# Mutating an antibody against an allophanate hydrolase C-terminal domain

The target, a bacterial allophanate hydrolase C-terminal domain-containing protein: MDNLRMFVNGQAMSGGSLNTALAGARFLGPATTAPLYRFYSVRDEFPGLHPVGAGGHAVPGELYEVTYEILREHLLPGEPPELELGVIELADGSGTLSMRMRAEALRAPGVTDISEAGGWRAHLAGTGR

The starting antibody Fv: VH: QVQLVQSGAEVKKPGASVKLSCKASGFTFKYDYLSWVRQAPGQGLEWMGEINVEYSRANYAQKFQGRVTITADTSTSTAYMELSSLRSEDTAVYYCARESLYIKGRTITVISDGFDSWGQGTLVTVSS VL: DIQMTQSPSSLSASVGDKVTITCHASQGINNKLAWYQQKPGKAPKPLIYAASNLYSGVPSRFSGGGSGADYTLTISSLQPEDFATYYCQQYYVLPHTFGQGTKVEIK

Structure prediction before any mutation:
């Protein structure tokens, strides 16, 4: 059973508050999604990708090599209820694991479309945080 | 054709530091990881750490955390390992070794073929 | 950290013998296991990756097997040039760890 490629776009990125959940995982480099997603902030605590048929953006993030153990024990247990594990398409047309925004969470209080911000780091820089 | 050429042998006193180099040729540096592995006389192999050369992202074995620094210079295709606060127990041959990662087709699967290339080794002797 | 334990620590065998070396990991490593051959004064030479795949140029008398936590290296007919120390290594998770080595002596 081979290791898996995981895309992260929020607090688990390099320098983010949750990057330690990726201890023991290898950084595979920066990446962007295909232009198929809207990108949301949830209370400015974490972001989420949501697939769309039109009006999507390419969202920057990072790729890591993860084991099933890292995924099961370190990444998924800290998952907020607004997000779910899924597969997304990267700009090069390949697939990767990523957390995705649940459709029902889009209407929740504190959810803001930040697709125009140019990614989570850019969004946080704009908030002064 | 992959080649890793290391710097020459070093003799150091306890408390000093040593910085070794490993020059890579014959492969792209972008998706390669270079590791440092040491071997004390008559002993086995011990992984010290690695670097993703393209992004200068290092990972270290816990035993060496705080004493080892691994860096890379993509313009010269050279990785470096610096070990500080040397002790006689650090007397060893230090190897660099390459591991390349691949994505299996267009899937989410990552493949590695292990350490497929090794440098010739650099002897570091720590004596008073 | 994943501990890698090789058995035996050393062995003596005659030319033509079948030699088997085992490697036990402290947890499953999903076939992310390599074998290296090392002769005195030389760098390790890659033999096998992914538990069973030969690196280019490795003679077919070498083979790898096993799965989960337990792996083997087999030399089907030992040759004089096979005198060496053999190491297993997991590359499933960081830190990468090696077995302590198995010294093969030819009689």
């Amino acid at each position: 059973m081979d290791n898996l490629r995981m895309f992260v776009n929020g607090q688990a990125m390099s320098g983010g508050s949750l990057n330690t959940a990726l201890a023991g995982a290898r950084f595979l480099g920066p990446a962007t999604t295909a232009p198929l997603y809207r990108f949301y902030s949830v209370r400015d605590e974490f972001p989420g990708l949501h697939p769309v048929g039109a009006g999507g953006h390419a969202v920057p993030g990072e790729l890591y090599e993860v084991t099933y153990e890292i995924l099961r024990e370190h990444l998924l247990p800290g998952e907020p209820p607004e997000l779910e594990l899924g597969v997304i398409e990267l700009a090069d047309g390949s697939g990767t694991l990523s957390m995705r925004m649940r459709a029902e969470a889009l209407r929740a209080p504190g959810v803001t479309d930040i697709s125009e911000a140019g990614g989570w780091r850019a969004h946080l820089a704009g908030t002064g945080r | 054709q992959v080649q890793l050429v290391q710097s020459g042998a070093e003799v150091k006193k306890p408390g000093a530091s040593v910085k070794l180099s490993c020059k890579a040729s014959g492969f792209t540096f972008k998706y390669d990881y270079l590791s440092w592995v040491r071997q004390a006389p008559g002993q086995g192999l011990e992984w010290m750490g690695e670097i993703n050369v393209e992004y200068s992202r290092a990972n270290y074995a816990q035993k060496f955390q705080g004493r080892v620094t691994i860096t890379a210079d993509t313009s010269t295709s050279t990785a470096y390992m610096e070990l500080s606060s040397l002790r006689s127990e650090d007397t060893a041959v230090y190897y660099c070794a390459r591991e390349s990662l691949y994505i299996k087709g267009r899937t989410i699967t990552v493949i590695s073929d292990g350490f497929d290339s090794w440098g010739q080794g650099t002897l570091v002797t720590v004596s008073s | 950290d994943i501990q890698m334990t090789q058995s035996p620590s050393s062995l003596s065998a005659s030319v033509g013998d079948k030699v088997t070396i085992t490697c036990h990991a402290s947890q499953g490593i999903n076939n992310k296991l390599a074998w290296y051959q090392q002769k005195p004064g030389k760098a390790p030479k890659p033999l096998i990756y992914a538990a069973s795949n030969l690196y280019s140029g490795v003679p077919s008398r070498f083979s790898g097997g096993g799965s989960g936590a337990d792996y083997t290296l087999t030399i089907s007919s030992l040759q004089p040039e096979d005198f060496a120390t053999y190491y297993c290594q997991q590359y499933y998770v960081l830190p990468h760890t090696f077995g302590q080595g198995t010294k093969v002596e030819i009689k």

Antibody residues are marked HC (heavy chain) or LC (light chain), and unmarked residues are the target's. Numbering is sequential along each chain.

The site includes the target's N-terminal stretch, Met1 to Arg5, a strand from Arg26 to Pro30, and strand residues Gly95 to Leu97, with Ser14, Tyr64, Glu65 and Thr67 also contributing. Every structure and effect described here is a computed prediction, not a measurement.

## 1. HC Asn52 and Ile103

Do glycine in place of HC Asn52 and serine in place of HC Ile103 reduce predicted affinity? No, it stays about level.

In CDR-H2, glycine gives up a glancing contact with Phe27. In CDR-H3, serine only brushes Arg5, which isoleucine lay against. HC Thr107 gains a backbone hydrogen bond to Arg5, perhaps compensating. The starting antibody remains the working design.

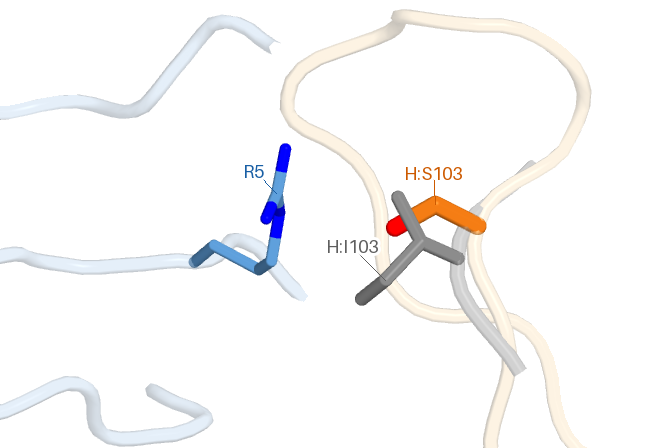
Serine in place of HC Ile103 near Arg5, with the old side chain gray, the new one orange and target residues blue. These views use one predicted model apiece and draw its polar contacts as dashes; only those that persist from model to model count as bonds in the text.

## 2. HC Ile108

Would switching to alanine in place of HC Ile108 improve predicted binding? No, it is a lateral change and is not adopted.

This CDR-H3 residue loses its contacts with Leu4 and Leu97 but keeps Thr96 and its backbone hydrogen bond to Arg5. That bond needs no particular side chain, which may explain the tolerance.

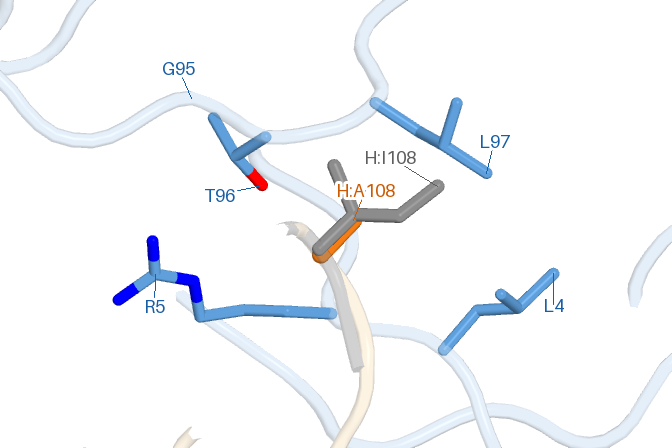
Alanine in place of HC Ile108, with Leu4, Arg5, Thr96 and Leu97.

## 3. HC Tyr55 and Ile108

Is it true that histidine in place of HC Tyr55 and valine in place of HC Ile108 leave predicted binding unaffected? No, it rises, and this mutant becomes the working design.

Histidine's smaller ring covers the same Phe27, Gly29 and Pro30 from CDR-H2. Valine releases Leu4 but holds Thr96, Leu97 and the Arg5 backbone. Elsewhere, HC Lys30 gains a salt bridge to Asp92. Neither mutation can be credited alone.

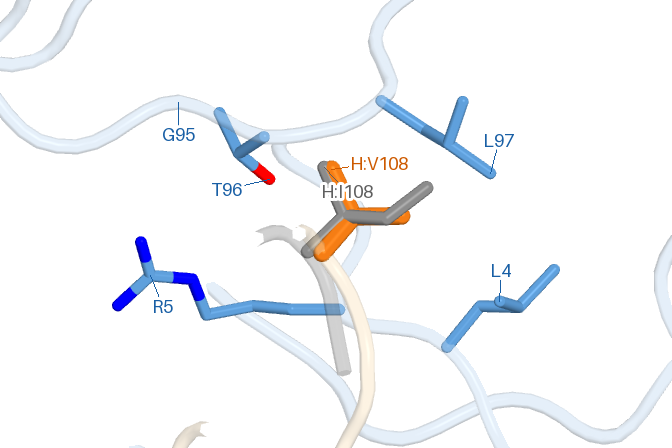
Valine in place of HC Ile108, with Leu4, Arg5, Thr96 and Leu97.

## 4. HC Tyr33

Does phenylalanine in place of HC Tyr33 weaken modelled binding? No, it strengthens it, and the mutation is carried forward.

Without its hydroxyl, this CDR-H1 ring loses a hydrogen bond to the Phe27 backbone, but it stays against Arg26 and adds Leu28. HC Asn52 now bonds to that backbone instead. A plain ring plausibly suits the nonpolar leucine while a neighbor meets the polar need.

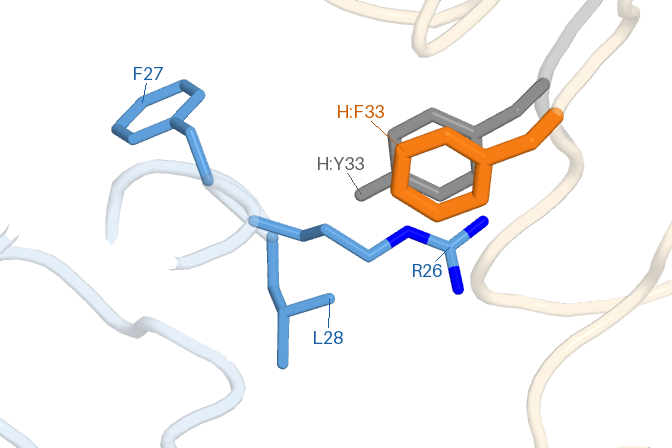
Phenylalanine in place of HC Tyr33, with Arg26, Phe27 and Leu28.

## 5. HC Tyr31 and Arg106

Do serine in place of HC Tyr31 and tyrosine in place of HC Arg106 reduce predicted affinity? Yes, sharply, so both are dropped.

HC Tyr31 hydrogen-bonds to Arg5 and rests on Leu28, and the short serine reaches neither. HC Arg106 has no stable contact in the working design, and its replacement only grazes Gly95. The CDR-H1 loss is the likelier cause, though it is not isolated.

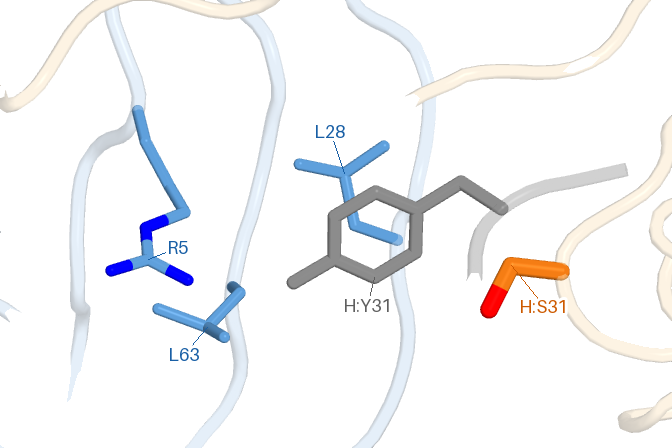
Serine in place of HC Tyr31, with Arg5, Leu28 and Leu63.

## 6. LC Val93

Would threonine in place of LC Val93 improve the working design? No, predicted binding hardly moves, and valine stays.

At this CDR-L3 position, valine skims Thr67, while the similarly sized threonine skims both Thr67 and Gly24. Such light contact probably leaves little to gain or lose.

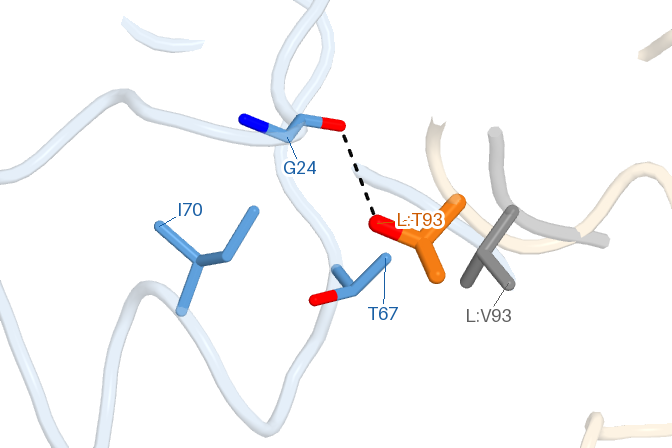
Threonine in place of LC Val93, with Gly24, Thr67 and Ile70.

## 7. HC Arg106 and LC Asn30

Is predicted binding unaffected by glycine in place of HC Arg106 and serine in place of LC Asn30? No, it rises, and both join the working design.

Neither arginine nor glycine holds the target from this CDR-H3 position. In CDR-L1, serine touches Met1 and hydrogen-bonds to its backbone just as asparagine does. The contacts do not explain the gain.

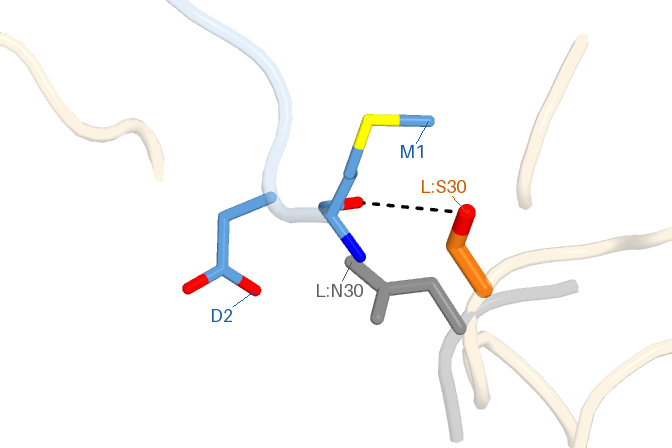
Serine in place of LC Asn30, with Met1 and Asp2.

## 8. HC Val53 and LC Val93

Do proline in place of HC Val53 and threonine in place of LC Val93 weaken modelled binding? Yes, and neither is kept.

Threonine now hydrogen-bonds to the Gly24 backbone. HC position 53 has no lasting target contact either way, but neighboring HC Asn52 loses its bond to Phe27. Since threonine alone was neutral earlier, the suspect is proline, whose rigid ring may reshape CDR-H2.

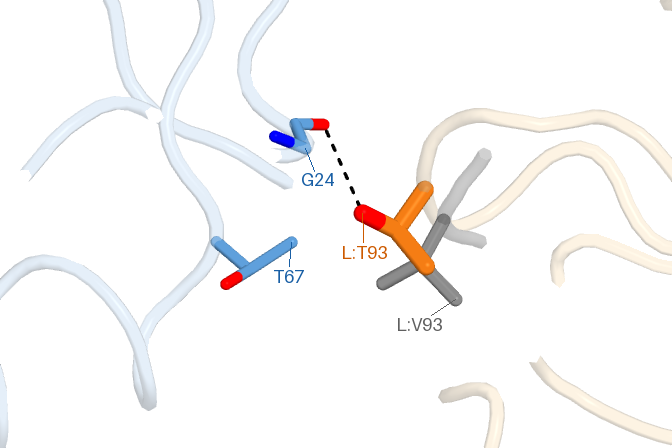
Threonine in place of LC Val93, with Gly24 and Thr67.

## 9. HC Val108 and LC Leu94

Do alanine in place of HC Val108 and arginine in place of LC Leu94 reduce predicted affinity? Yes, greatly, so the working design stands.

Alanine keeps the Arg5 backbone bond but loses Thr96 and Leu97. In CDR-L3, arginine gains a hydrogen bond to the Ala25 backbone but brings positive charge beside Arg26, where leucine was neutral. Alanine was tolerated in mutant 2, so repulsion is a plausible culprit, although that background differed.

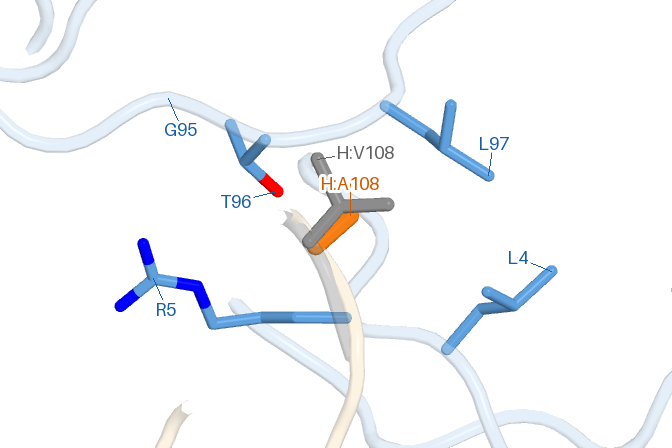
Alanine in place of HC Val108, with Arg5, Thr96 and Leu97.

## 10. HC Leu101 and Val108

Would tryptophan in place of HC Leu101 and methionine in place of HC Val108 improve predicted binding? No, the pair is a major setback and is discarded.

Methionine adds contacts with Val87 and Gly95. Tryptophan lies against Leu28 rather than Arg26, while HC Tyr31 loses both Leu28 and Arg5. The bulky ring may crowd out that tyrosine, though methionine could share the blame.

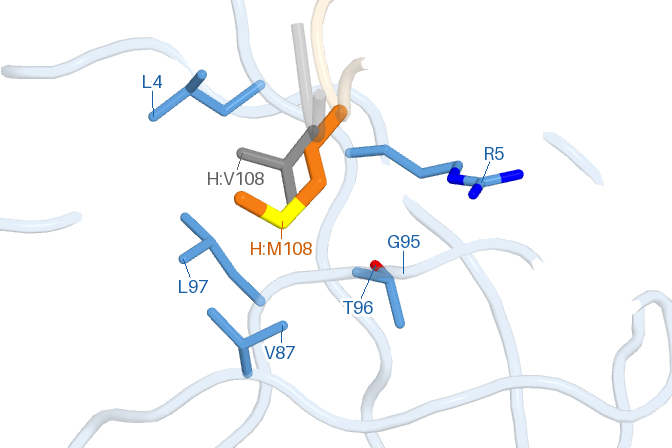
Methionine in place of HC Val108, with Val87, Gly95, Thr96 and Leu97.

## 11. HC Leu101 and Ile103

Is it true that isoleucine in place of HC Leu101 and leucine in place of HC Ile103 leave predicted binding unaffected? No, it drops steeply, and neither is retained.

The new residues still meet Arg26 and Arg5, respectively. However, HC Val110 slips off Leu4 and Arg5, and HC His55 off Phe27. Altered branching may shift CDR-H3, but the mutated residues' own contacts do not account for the drop.

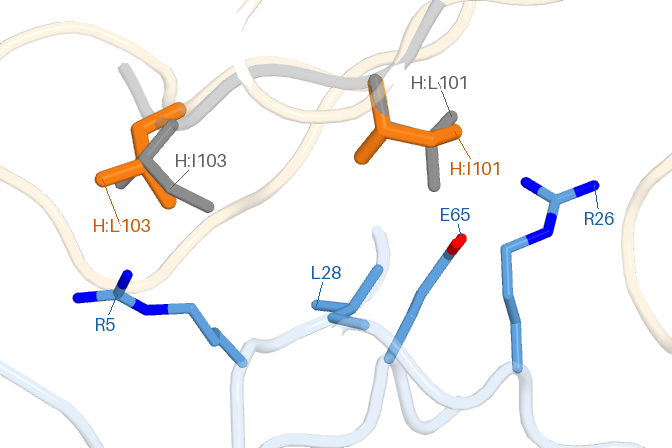
Isoleucine in place of HC Leu101 and leucine in place of HC Ile103, with Arg5, Arg26, Leu28 and Glu65.

## 12. HC Phe33 and Val110

Do aspartate in place of HC Phe33 and glutamine in place of HC Val110 weaken modelled binding? Yes, severely, so the mutant is set aside.

Aspartate forms a salt bridge with Arg26 but gives up the ring's contact with Leu28. Glutamine, in CDR-H3, keeps the Asn3 backbone bond and Glu65 contact, yet trades Leu4 and Arg5 for Leu28. HC Tyr31 also disengages. The new charge pair apparently cannot offset the lost close fit.

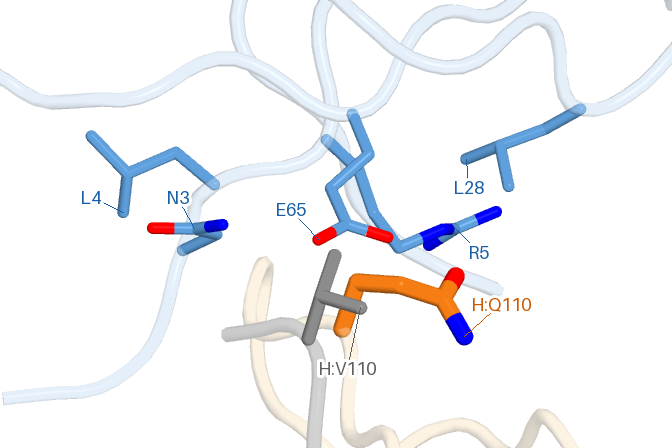
Glutamine in place of HC Val110, with Asn3, Leu4, Arg5, Leu28 and Glu65.

## 13. HC Arg57 and Val108

Do histidine in place of HC Arg57 and alanine in place of HC Val108 reduce predicted affinity? Yes, by a wide margin, and neither is adopted.

In CDR-H2, the shorter histidine still touches Phe27 but loses arginine's hydrogen bonds to Ser14 and Tyr64. Alanine again loses Thr96 and Leu97. The missing bonds probably matter, although alanine may cost more here than in mutant 2.

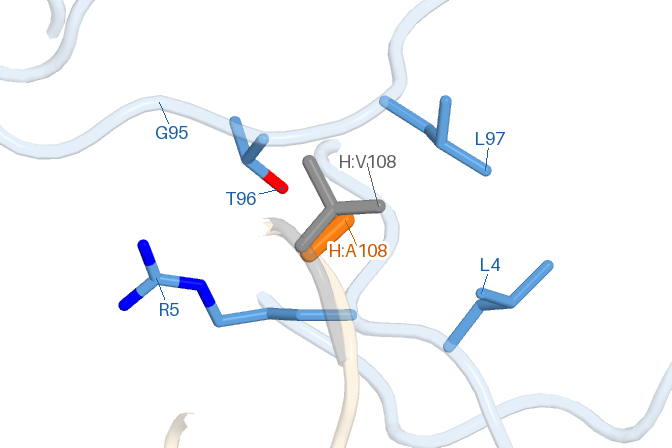
Alanine in place of HC Val108, with Arg5, Thr96 and Leu97.

## 14. HC Ala58

Would threonine in place of HC Ala58 improve the working design? No, predicted binding is about the same, and alanine stays.

Neither side chain engages the target from this CDR-H2 position, which likely explains the indifference.

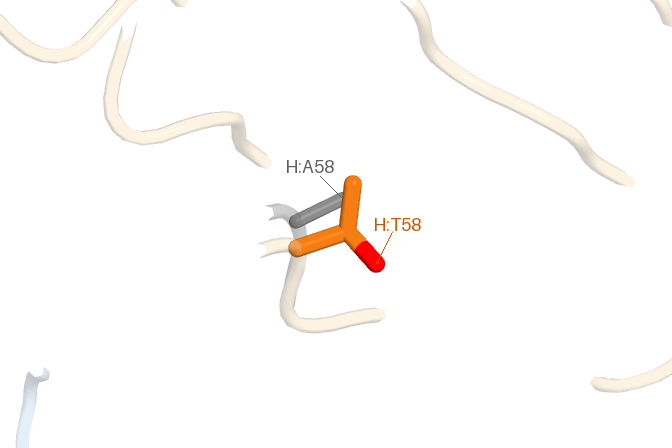
Threonine in place of HC Ala58, with no target residue close enough to draw.

## The resulting design

The best design overall is mutant 7, carrying HC Phe33, His55, Val108 and Gly106, plus LC Ser30. It is confidently modelled and predicted to bind far better than the start.

Its sequence: VH: QVQLVQSGAEVKKPGASVKLSCKASGFTFKYDFLSWVRQAPGQGLEWMGEINVEHSRANYAQKFQGRVTITADTSTSTAYMELSSLRSEDTAVYYCARESLYIKGGTVTVISDGFDSWGQGTLVTVSS VL: DIQMTQSPSSLSASVGDKVTITCHASQGISNKLAWYQQKPGKAPKPLIYAASNLYSGVPSRFSGGGSGADYTLTISSLQPEDFATYYCQQYYVLPHTFGQGTKVEIK

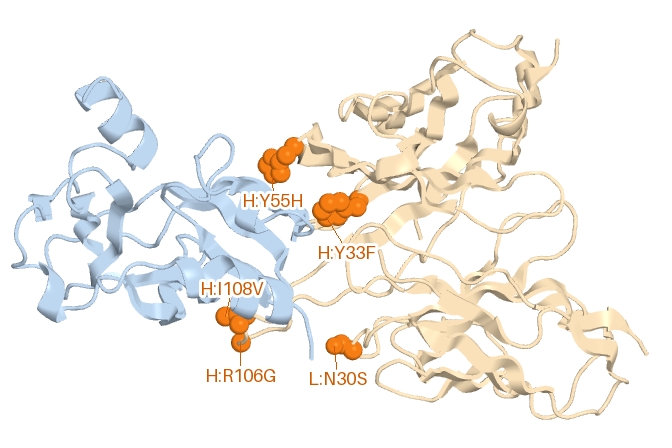
The final complex, with the target pale blue, the antibody pale orange and side chains that differ from the start as orange spheres.

## What this target wants

The predictions favor a CDR-H3 that pairs backbones with Arg5 and Asn3 through HC positions 108 and 110, with compact, nonpolar valine at both. Around Arg26, they favor the acidic HC Glu50 and Glu99, never varied here, alongside uncharged HC Phe33, HC Leu101 and LC Leu94.

The best model also uses HC Tyr31 to span Arg5 and Leu28, HC Asn52 to bond to the Phe27 backbone, HC His55 to cover Phe27, Gly29 and Pro30, and the long HC Arg57 to reach Ser14 and Tyr64. LC Ser30 and Lys32 hold Met1 and Asp2. HC 58 and LC 93 appear tolerant of threonine.

The predictions disfavor positive charge beside Arg26, shortening HC 31 or 57, replacing HC Leu101, proline at HC 53, and polar replacements at HC 33 and 110. These warnings all come from double mutants, so the blame on any single mutation is an inference.